Scientist: The surface this antibody Fv covers is a patch of helix and strand on a BRO-N domain-containing protein from Staphylococcus.

The target sequence is MIKQIFNDKEIRFIEKEDEYWAVAGDVAKVLGYSHTPHMTRLLDESEKAVHNVVTVKGKQNAVIILEIGIYEAIWNSRRDEAQEF

The starting design is VH: QVQLVQSGAEVKKPGSSVKVSCKASGYTFTKYLINWVRQAPGQGLEWMGRVMPDAGGADYAEKFKKRVTITADKSTSTAYMELSSLRSEDTAVYYCARRDLSRGGSSYWGQGTLVTVSS VL: EIVLTQSPDFQSVTPKEKVTITCSANSAIVFFYWYQQKPDQSPKLWVHGATKLQSGVPSRFSGSGSGTDFTLTINSLEAEDAATYYCHHSDFLPSTFGGGTKVEIK

Predicted complex (target, then binder):
Amino acid sequence: MIKQIFNDKEIRFIEKEDEYWAVAGDVAKVLGYSHTPHMTRLLDESEKAVHNVVTVKGKQNAVIILEIGIYEAIWNSRRDEAQEF
Amino acid sequence: QVQLVQSGAEVKKPGSSVKVSCKASGYTFTKYLINWVRQAPGQGLEWMGRVMPDAGGADYAEKFKKRVTITADKSTSTAYMELSSLRSEDTAVYYCARRDLSRGGSSYWGQGTLVTVSS
Amino acid sequence: EIVLTQSPDFQSVTPKEKVTITCSANSAIVFFYWYQQKPDQSPKLWVHGATKLQSGVPSRFSGSGSGTDFTLTINSLEAEDAATYYCHHSDFLPSTFGGGTKVEIK
Repeated sequence: MIKQIFNDKEIRFIEKEDEYWAVAGDVAKVLGYSHTPHMTRLLDESEKAVHNVVTVKGKQNAVIILEIGIYEAIWNSRRDEAQEF
Repeated sequence: QVQLVQSGAEVKKPGSSVKVSCKASGYTFTKYLINWVRQAPGQGLEWMGRVMPDAGGADYAEKFKKRVTITADKSTSTAYMELSSLRSEDTAVYYCARRDLSRGGSSYWGQGTLVTVSS
Repeated sequence: EIVLTQSPDFQSVTPKEKVTITCSANSAIVFFYWYQQKPDQSPKLWVHGATKLQSGVPSRFSGSGSGTDFTLTINSLEAEDAATYYCHHSDFLPSTFGGGTKVEIK
């Protein structure tokens, strides 16, 4: 597990199948989504998965997304702002 | 199978604009980001920006943000990079590259387009 | 902006000798790559994920490092390895390349 800081918030990255995947909840916090599913439901199924993440509360299933999913989430946020007109 | 074919070399005068095309084939155009990278003679690679062909949005390097427009035409599977207010230091080879989905690098590049800016 | 600093700018190396290329970032990065470029050719993706060789890349190449310090190694230089090597990051905001390292056969 690799951690990286973006805009003073931590994003956790997990290596899976020779790819780096971000914990979707961390990305959602950085981008200002109130609920992670609001971000992830806009992404292709090939760009997201469920992964077991060990926390202080035990093992929890979390949605993880490929790097390309992060770019799509950023753009979806910008497009939603533009399309509100 | 995947191919990116760029438009031909151009000679431009300072102050003009250039629009380079990048025609994609062999894959679903709207599912992949297209990056634009340039290389001045004898110099290194310089990222200019990218477009998401599905949404049509683009991100730019700060250096180019005021002069570059990157677009995509879904109906022709073609990405475009337009650089305005050309200067002699914009003389470079301009590349398009497709971003890989699962690994994040760019395995597929166009052949490059030489743009020469001279008076 | 993340700045990638490659070292050295240039190496002239006897065949079969070891080549070491370094790339240092001014802040931690996750999405790190090496590209190989020969004269008059488009860059080729060579290493992804800092350590994983692309298909067709000879096993004499290896990538290492994480966070801010990355290394590309050629353990026994072959003539076909003479090229310029670029490090690259593609974190989800502006991406950048290192300045490049030109490797020549002595």

How do they fit together?

Colleague: Every structure and outcome here is a computed prediction, untested by experiment. Numbering runs sequentially along each chain, with no antibody scheme. VH mainly covers the target's helical I68, Y71 and W75, while VL reaches the strand residues Q4, F6, F13 and Y20. Salt bridges join the binder to target D44, E15, E67 and R78.

Scientist: What happens with VH K31Y, A55R and R103K together?

Colleague: The variant is inferior to the start by the score, and no reliable binding arrangement emerges. Tyrosine cannot keep the salt bridge from VH K31 to target D44, and arginine puts bulk and charge where VH A55 rests against target W75. VH R103 only grazes target E19. The blame cannot be assigned to one change.

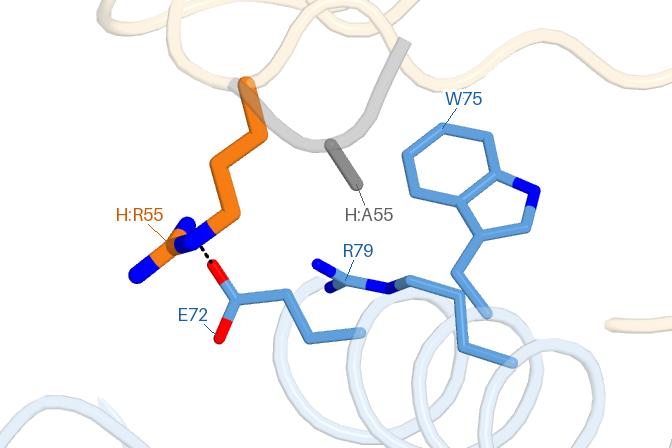
VH A55R near target E72, W75 and R79, with the old side chain gray, the new one orange and target residues blue. Dashes in these pictures mark polar contacts in a single prediction; the text follows the consensus of the predictions, so the two can differ.

Scientist: And VH S102A alone?

Colleague: The score is essentially level, so the start remains the current lead. Serine lies against target E19, whereas alanine just brushes D18 and E19. The hydroxyl appears to contribute little.

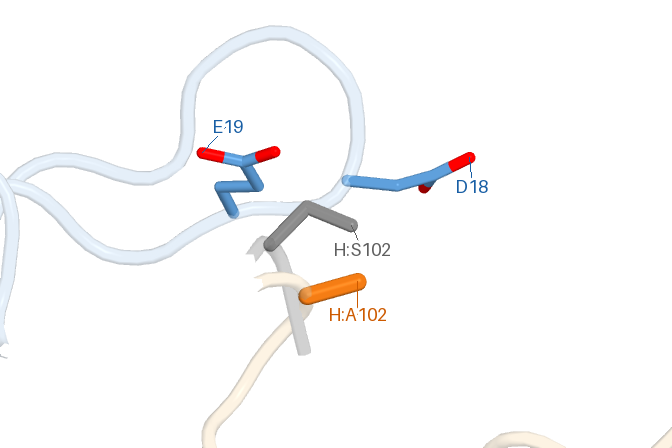
VH S102A beside target D18 and E19, with the old binder laid onto the new pose.

Scientist: What about VH S102D with VL S90Y?

Colleague: This pair is predicted to destabilize the complex, and the binder's placement becomes uncertain. Aspartate may be repelled by target E19, which VH S102 touches. Tyrosine may crowd the spot where VL S90 makes a backbone hydrogen bond to target Y71.

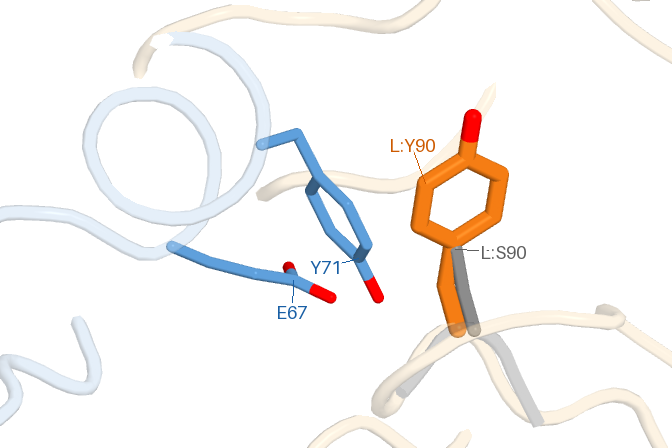
VL S90Y with target E67 and Y71.

Scientist: Suppose we combine VH K31R and VL V30Q.

Colleague: The modelled interface deteriorates, leaving no dependable pose. Arginine keeps the charge that pairs VH K31 with target D44, though its shape differs. Glutamine is longer and more polar than VL V30, so it may fit poorly against target Q4 and F13, but neither change is isolated.

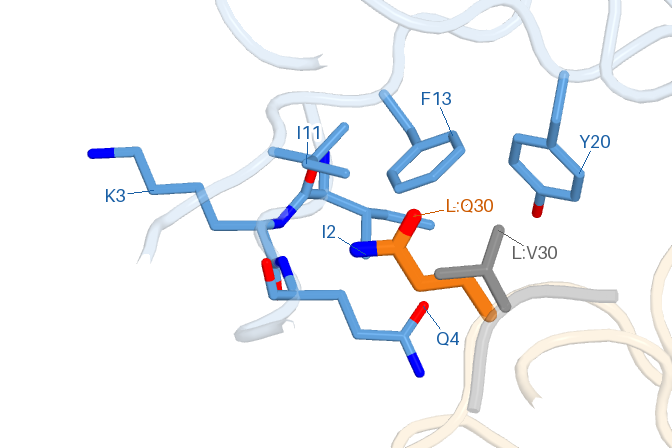
VL V30Q near target I2, Q4, F13 and Y20, with the variant laid onto the earlier design's pose.

Scientist: How do VH M52Y and VL A28Y fare?

Colleague: Predicted stability is about unchanged, and the current lead stays. VH Y52 keeps methionine's contacts with target Y71 and W75 but drops E72. VL Y28 retains the hydrogen bond to target Q4, which uses the backbone and so needs no particular side chain.

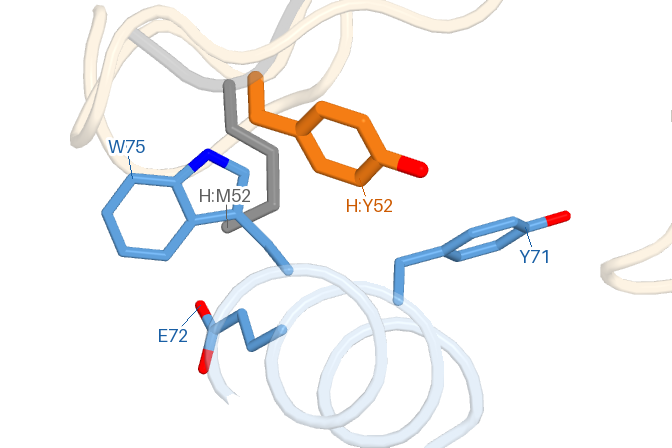
VH M52Y with target Y71, E72 and W75.

Scientist: What do VL G49I and S90I do?

Colleague: By the score the variant is inferior, and it finds no trustworthy pose. VL G49 skims target Y20, and VL S90 bonds through its backbone to target Y71. Branched isoleucines may need more room than these small residues leave.

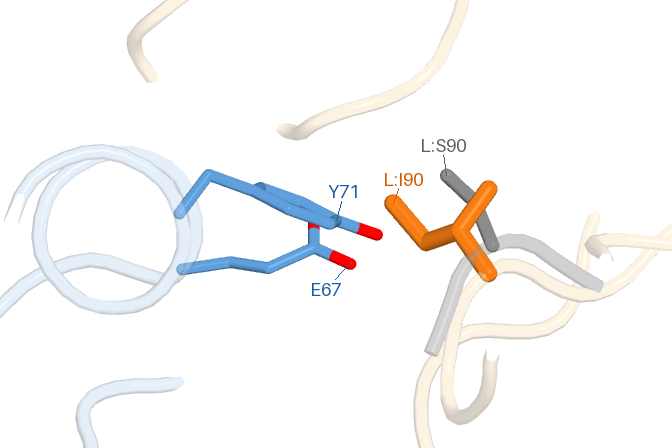
VL S90I near target E67 and Y71, with the variant laid onto the earlier design's pose.

Scientist: And VH M52L, G57M and G104S?

Colleague: The modelled interface improves, making this the current lead with all three changes. VH G57 hardly reaches target W75, but methionine lies along I74, W75 and R78. VH L52 trades target W75 for I68 while keeping Y71 and E72. VH S104 has no lasting contact, where glycine grazed target E67.

The added nonpolar contact at VH 57 plausibly helps, though it is not tested alone. The gain comes despite losing the salt bridge from VH D59 to target R78 and the contacts of VL A28 and V30 with target Q4.

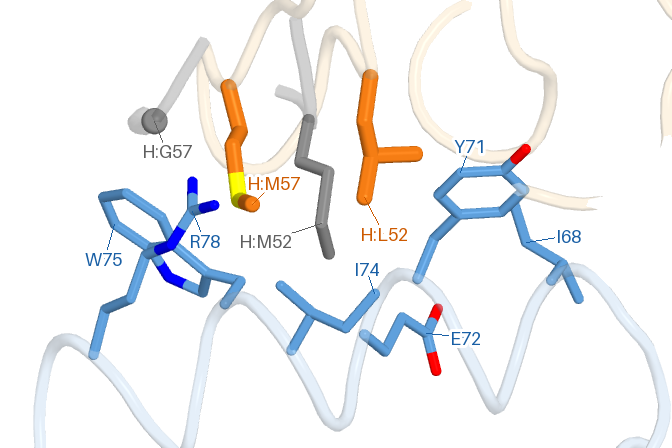
VH M52L and G57M with target I68, Y71, E72, I74, W75 and R78.

Scientist: On that background, what about VH S102G and R103L with VL A28V?

Colleague: They are predicted to destabilize the complex, and the binder shifts. VH 102 and 103 leave the area of target D18 and form backbone hydrogen bonds to E67, with the leucine also meeting target F13 and Y71. VL 28 loses its faint touch on target Q4.

VH D59 regains target R78, but VH R99 loses its salt bridge to target E67, VH M57 leaves target I74, and VL L93 leaves target F6. The new contacts apparently fail to repay those losses.

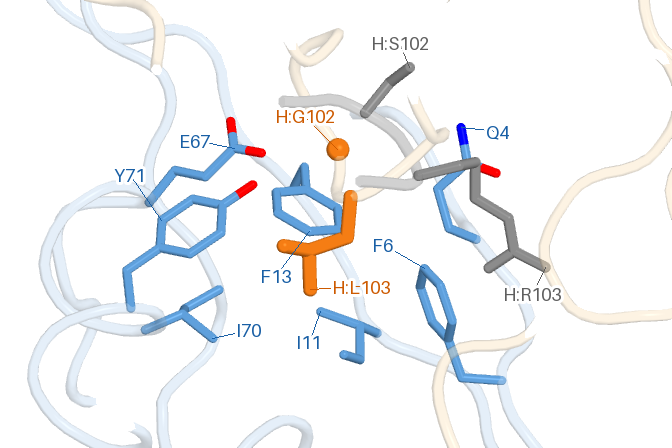
VH R103L and S102G near target F13, E67 and Y71, with the old binder laid onto the new pose.

Scientist: What does VL F92E do by itself?

Colleague: The modelled interface deteriorates sharply, with no credible pose left. The phenylalanine sits among target F13, E67, I70 and Y71. Glutamate removes the ring and would put a negative charge in a largely hydrophobic site beside another glutamate, a likely reason for so large a loss.

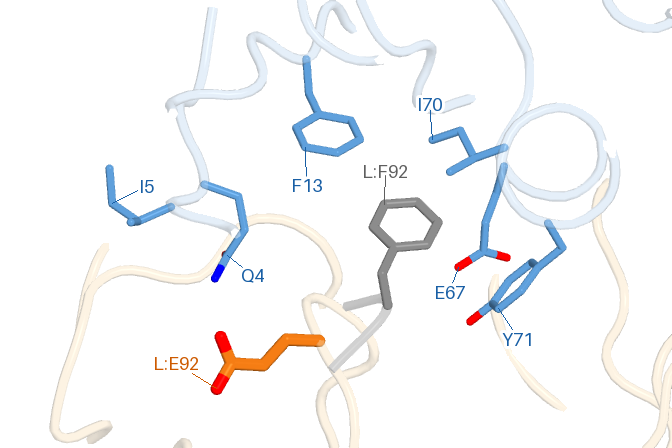
VL F92E near target F13, E67, I70 and Y71, with the variant laid onto the earlier design's pose.

Scientist: And VL F31L?

Colleague: It is inferior to the current lead by the score. Phenylalanine contacts target F13 and Y20, while leucine keeps Y20 and meets E67 but misses F13. VH L52 also loses target Y71, and VH M57 loses target I74. A flat ring seems to span the two aromatics better than a smaller aliphatic group.

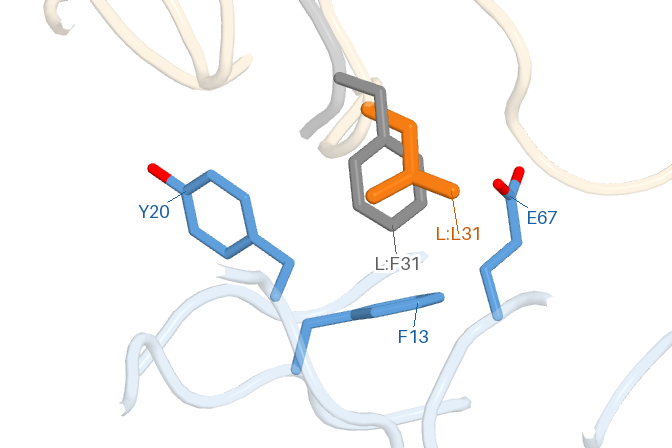
VL F31L with target F13, Y20 and E67.

Scientist: What comes of VH L52M with VL P94T?

Colleague: The pair is predicted to stabilize the complex greatly, and both changes enter the current lead. The restored methionine rests on target W75, replacing leucine's contacts with I68, Y71 and E72. VH L101 gains target Y71, and salt bridges form from VH D59 to target R78 and VH R103 to target E19, though VL F92 leaves target F13.

Neither proline nor threonine at VL 94 holds a contact, so any effect there is probably through loop shape. The two contributions cannot be separated.

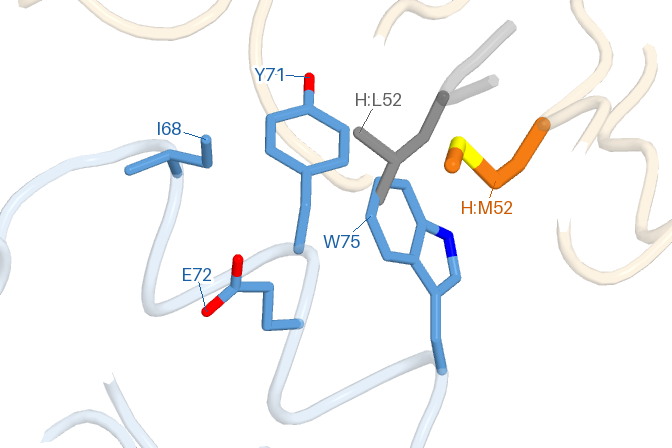
VH L52M with target I68, Y71, E72 and W75.

Scientist: How about VH M57E and VL Y33R?

Colleague: The modelled interface deteriorates. VH E57 stays against target R78 but gives up methionine's contact with W75. VL R33 forms a salt bridge to target E67, which tyrosine only brushed. VH D54 pairs with target R79, and VH R103 swaps target E19 for E17 and W21, while VL I29 and V30 lose target Q4. Extra charge pairs may not make up for the lost hold on target W75 and Q4.

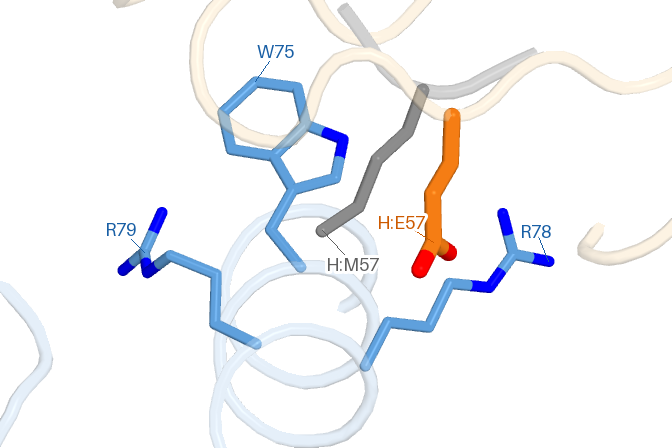
VH M57E with target W75, R78 and R79.

Scientist: And VH A55S alone?

Colleague: That variant is inferior by the score. Alanine has no persistent contact in the current lead, and serine only skims target W75. VL K52 gains a salt bridge to target E15, while VL F92 loses the target's V30. These small shifts do not clearly explain the result.

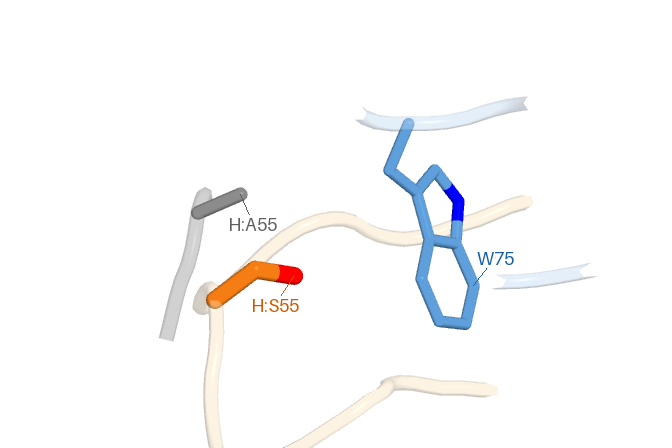
VH A55S beside target W75.

Scientist: What about VH S102P with VL D91L?

Colleague: Together they are predicted to destabilize the complex severely. VL D91 hydrogen-bonds to target Q4, touches F6 and makes a backbone bond to Y71. Leucine loses all three and meets target F13 and E67 instead. VH 102 goes from no stable contact to grazing target E19.

VL K52 gains target E15, but VH L101 loses target Y71, VH R103 loses target E19, and VL F92 loses target V30. The broken hydrogen bonds are a plausible cause, although proline could also distort CDR-H3.

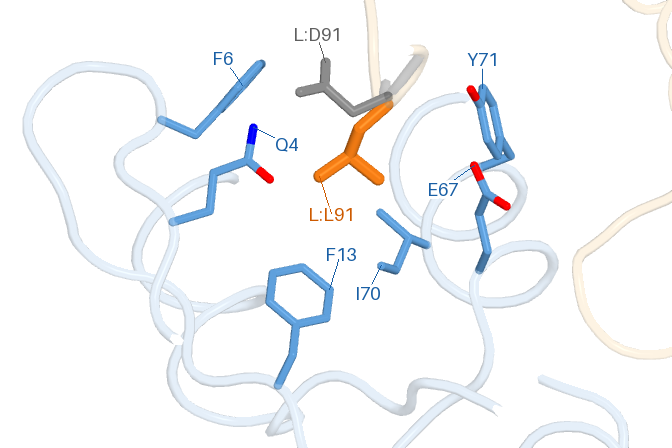
VL D91L with target Q4, F6, F13, E67, I70 and Y71.

Scientist: What happens with VH F29S?

Colleague: It is superior by the score and joins the current lead. Neither side chain makes a sustained contact with the target. Nearby VH K31 now lies against target I68, while VH R103 loses its salt bridge to target E19. Removing the ring may let CDR-H1 settle differently, but the contacts alone do not establish why it helps.

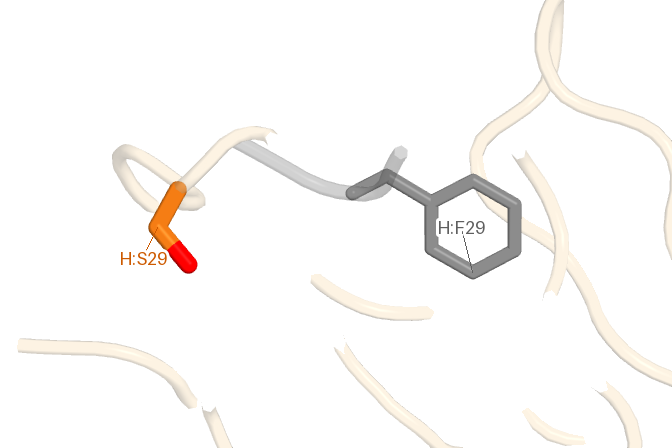
VH F29S, with the old binder laid onto the new pose and no target residue close enough to draw.

Scientist: And VH R99Y with VL S90D and L93V?

Colleague: The modelled interface deteriorates. At VH 99, a hydrogen bond and close contact replace the salt bridge to target E67. VL 90 goes from brushing target E67 to hydrogen-bonding with Y71, while the shorter VL V93 loses leucine's reach to target F6 and F85.

VH M57 gains target R79, but VH R50 loses its bond to target Y71, VL D91 its bond to target Q4, and VL F92 its contact with target I11. The damage may be shared among the changes.

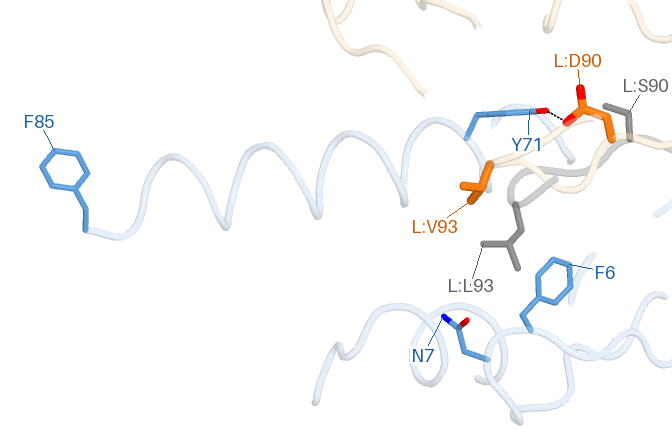
VL L93V and S90D with target F6, N7, Y71 and F85.

Scientist: Which design is best overall?

Colleague: The one carrying VH F29S, G57M and G104S and VL P94T, with methionine back at VH 52. It is far superior to the start by the score, and its interface is predicted with confidence.

Its sequence is VH: QVQLVQSGAEVKKPGSSVKVSCKASGYTSTKYLINWVRQAPGQGLEWMGRVMPDAGMADYAEKFKKRVTITADKSTSTAYMELSSLRSEDTAVYYCARRDLSRSGSSYWGQGTLVTVSS VL: EIVLTQSPDFQSVTPKEKVTITCSANSAIVFFYWYQQKPDQSPKLWVHGATKLQSGVPSRFSGSGSGTDFTLTINSLEAEDAATYYCHHSDFLTSTFGGGTKVEIK

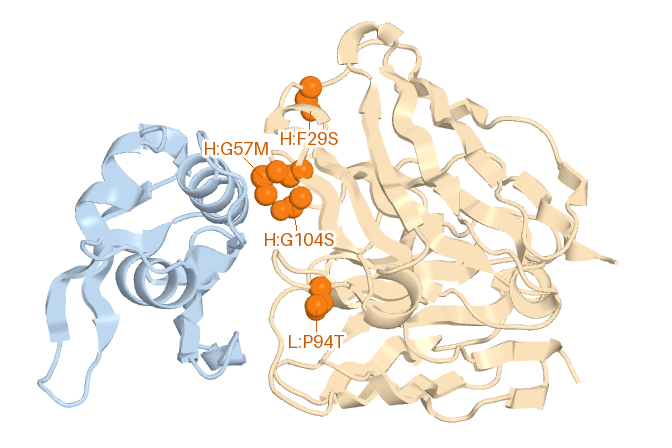
The final complex, with the target pale blue, the binder pale orange and side chains that differ from the start as orange spheres.

Scientist: So what does this target want from a binder?

Colleague: The predictions favor aromatic rings at VL 92, among target F6, I11, I70, Y71 and I74, and at VL 31, across target F13 and Y20. Single changes support both. Small residues also do better in two single changes: serine over phenylalanine at VH 29, and alanine over serine at VH 55.

Less directly, the predictions favor nonpolar side chains around that core: VL V30 by target F13, VL L93 by target F6 and F85, VH L33, M52 and L101 by target Y71, and VH M57 along target W75 and R78. The polar anchors to keep are VL D91 to target Q4, VH R50 to target Y71 and VH R99 to target E67.

Above all, avoid a negative charge at VL 92. Be wary of replacing VL D91 with a nonpolar residue, enlarging VL S90, or trading nonpolar contact for peripheral salt bridges, though those warnings come from combined changes.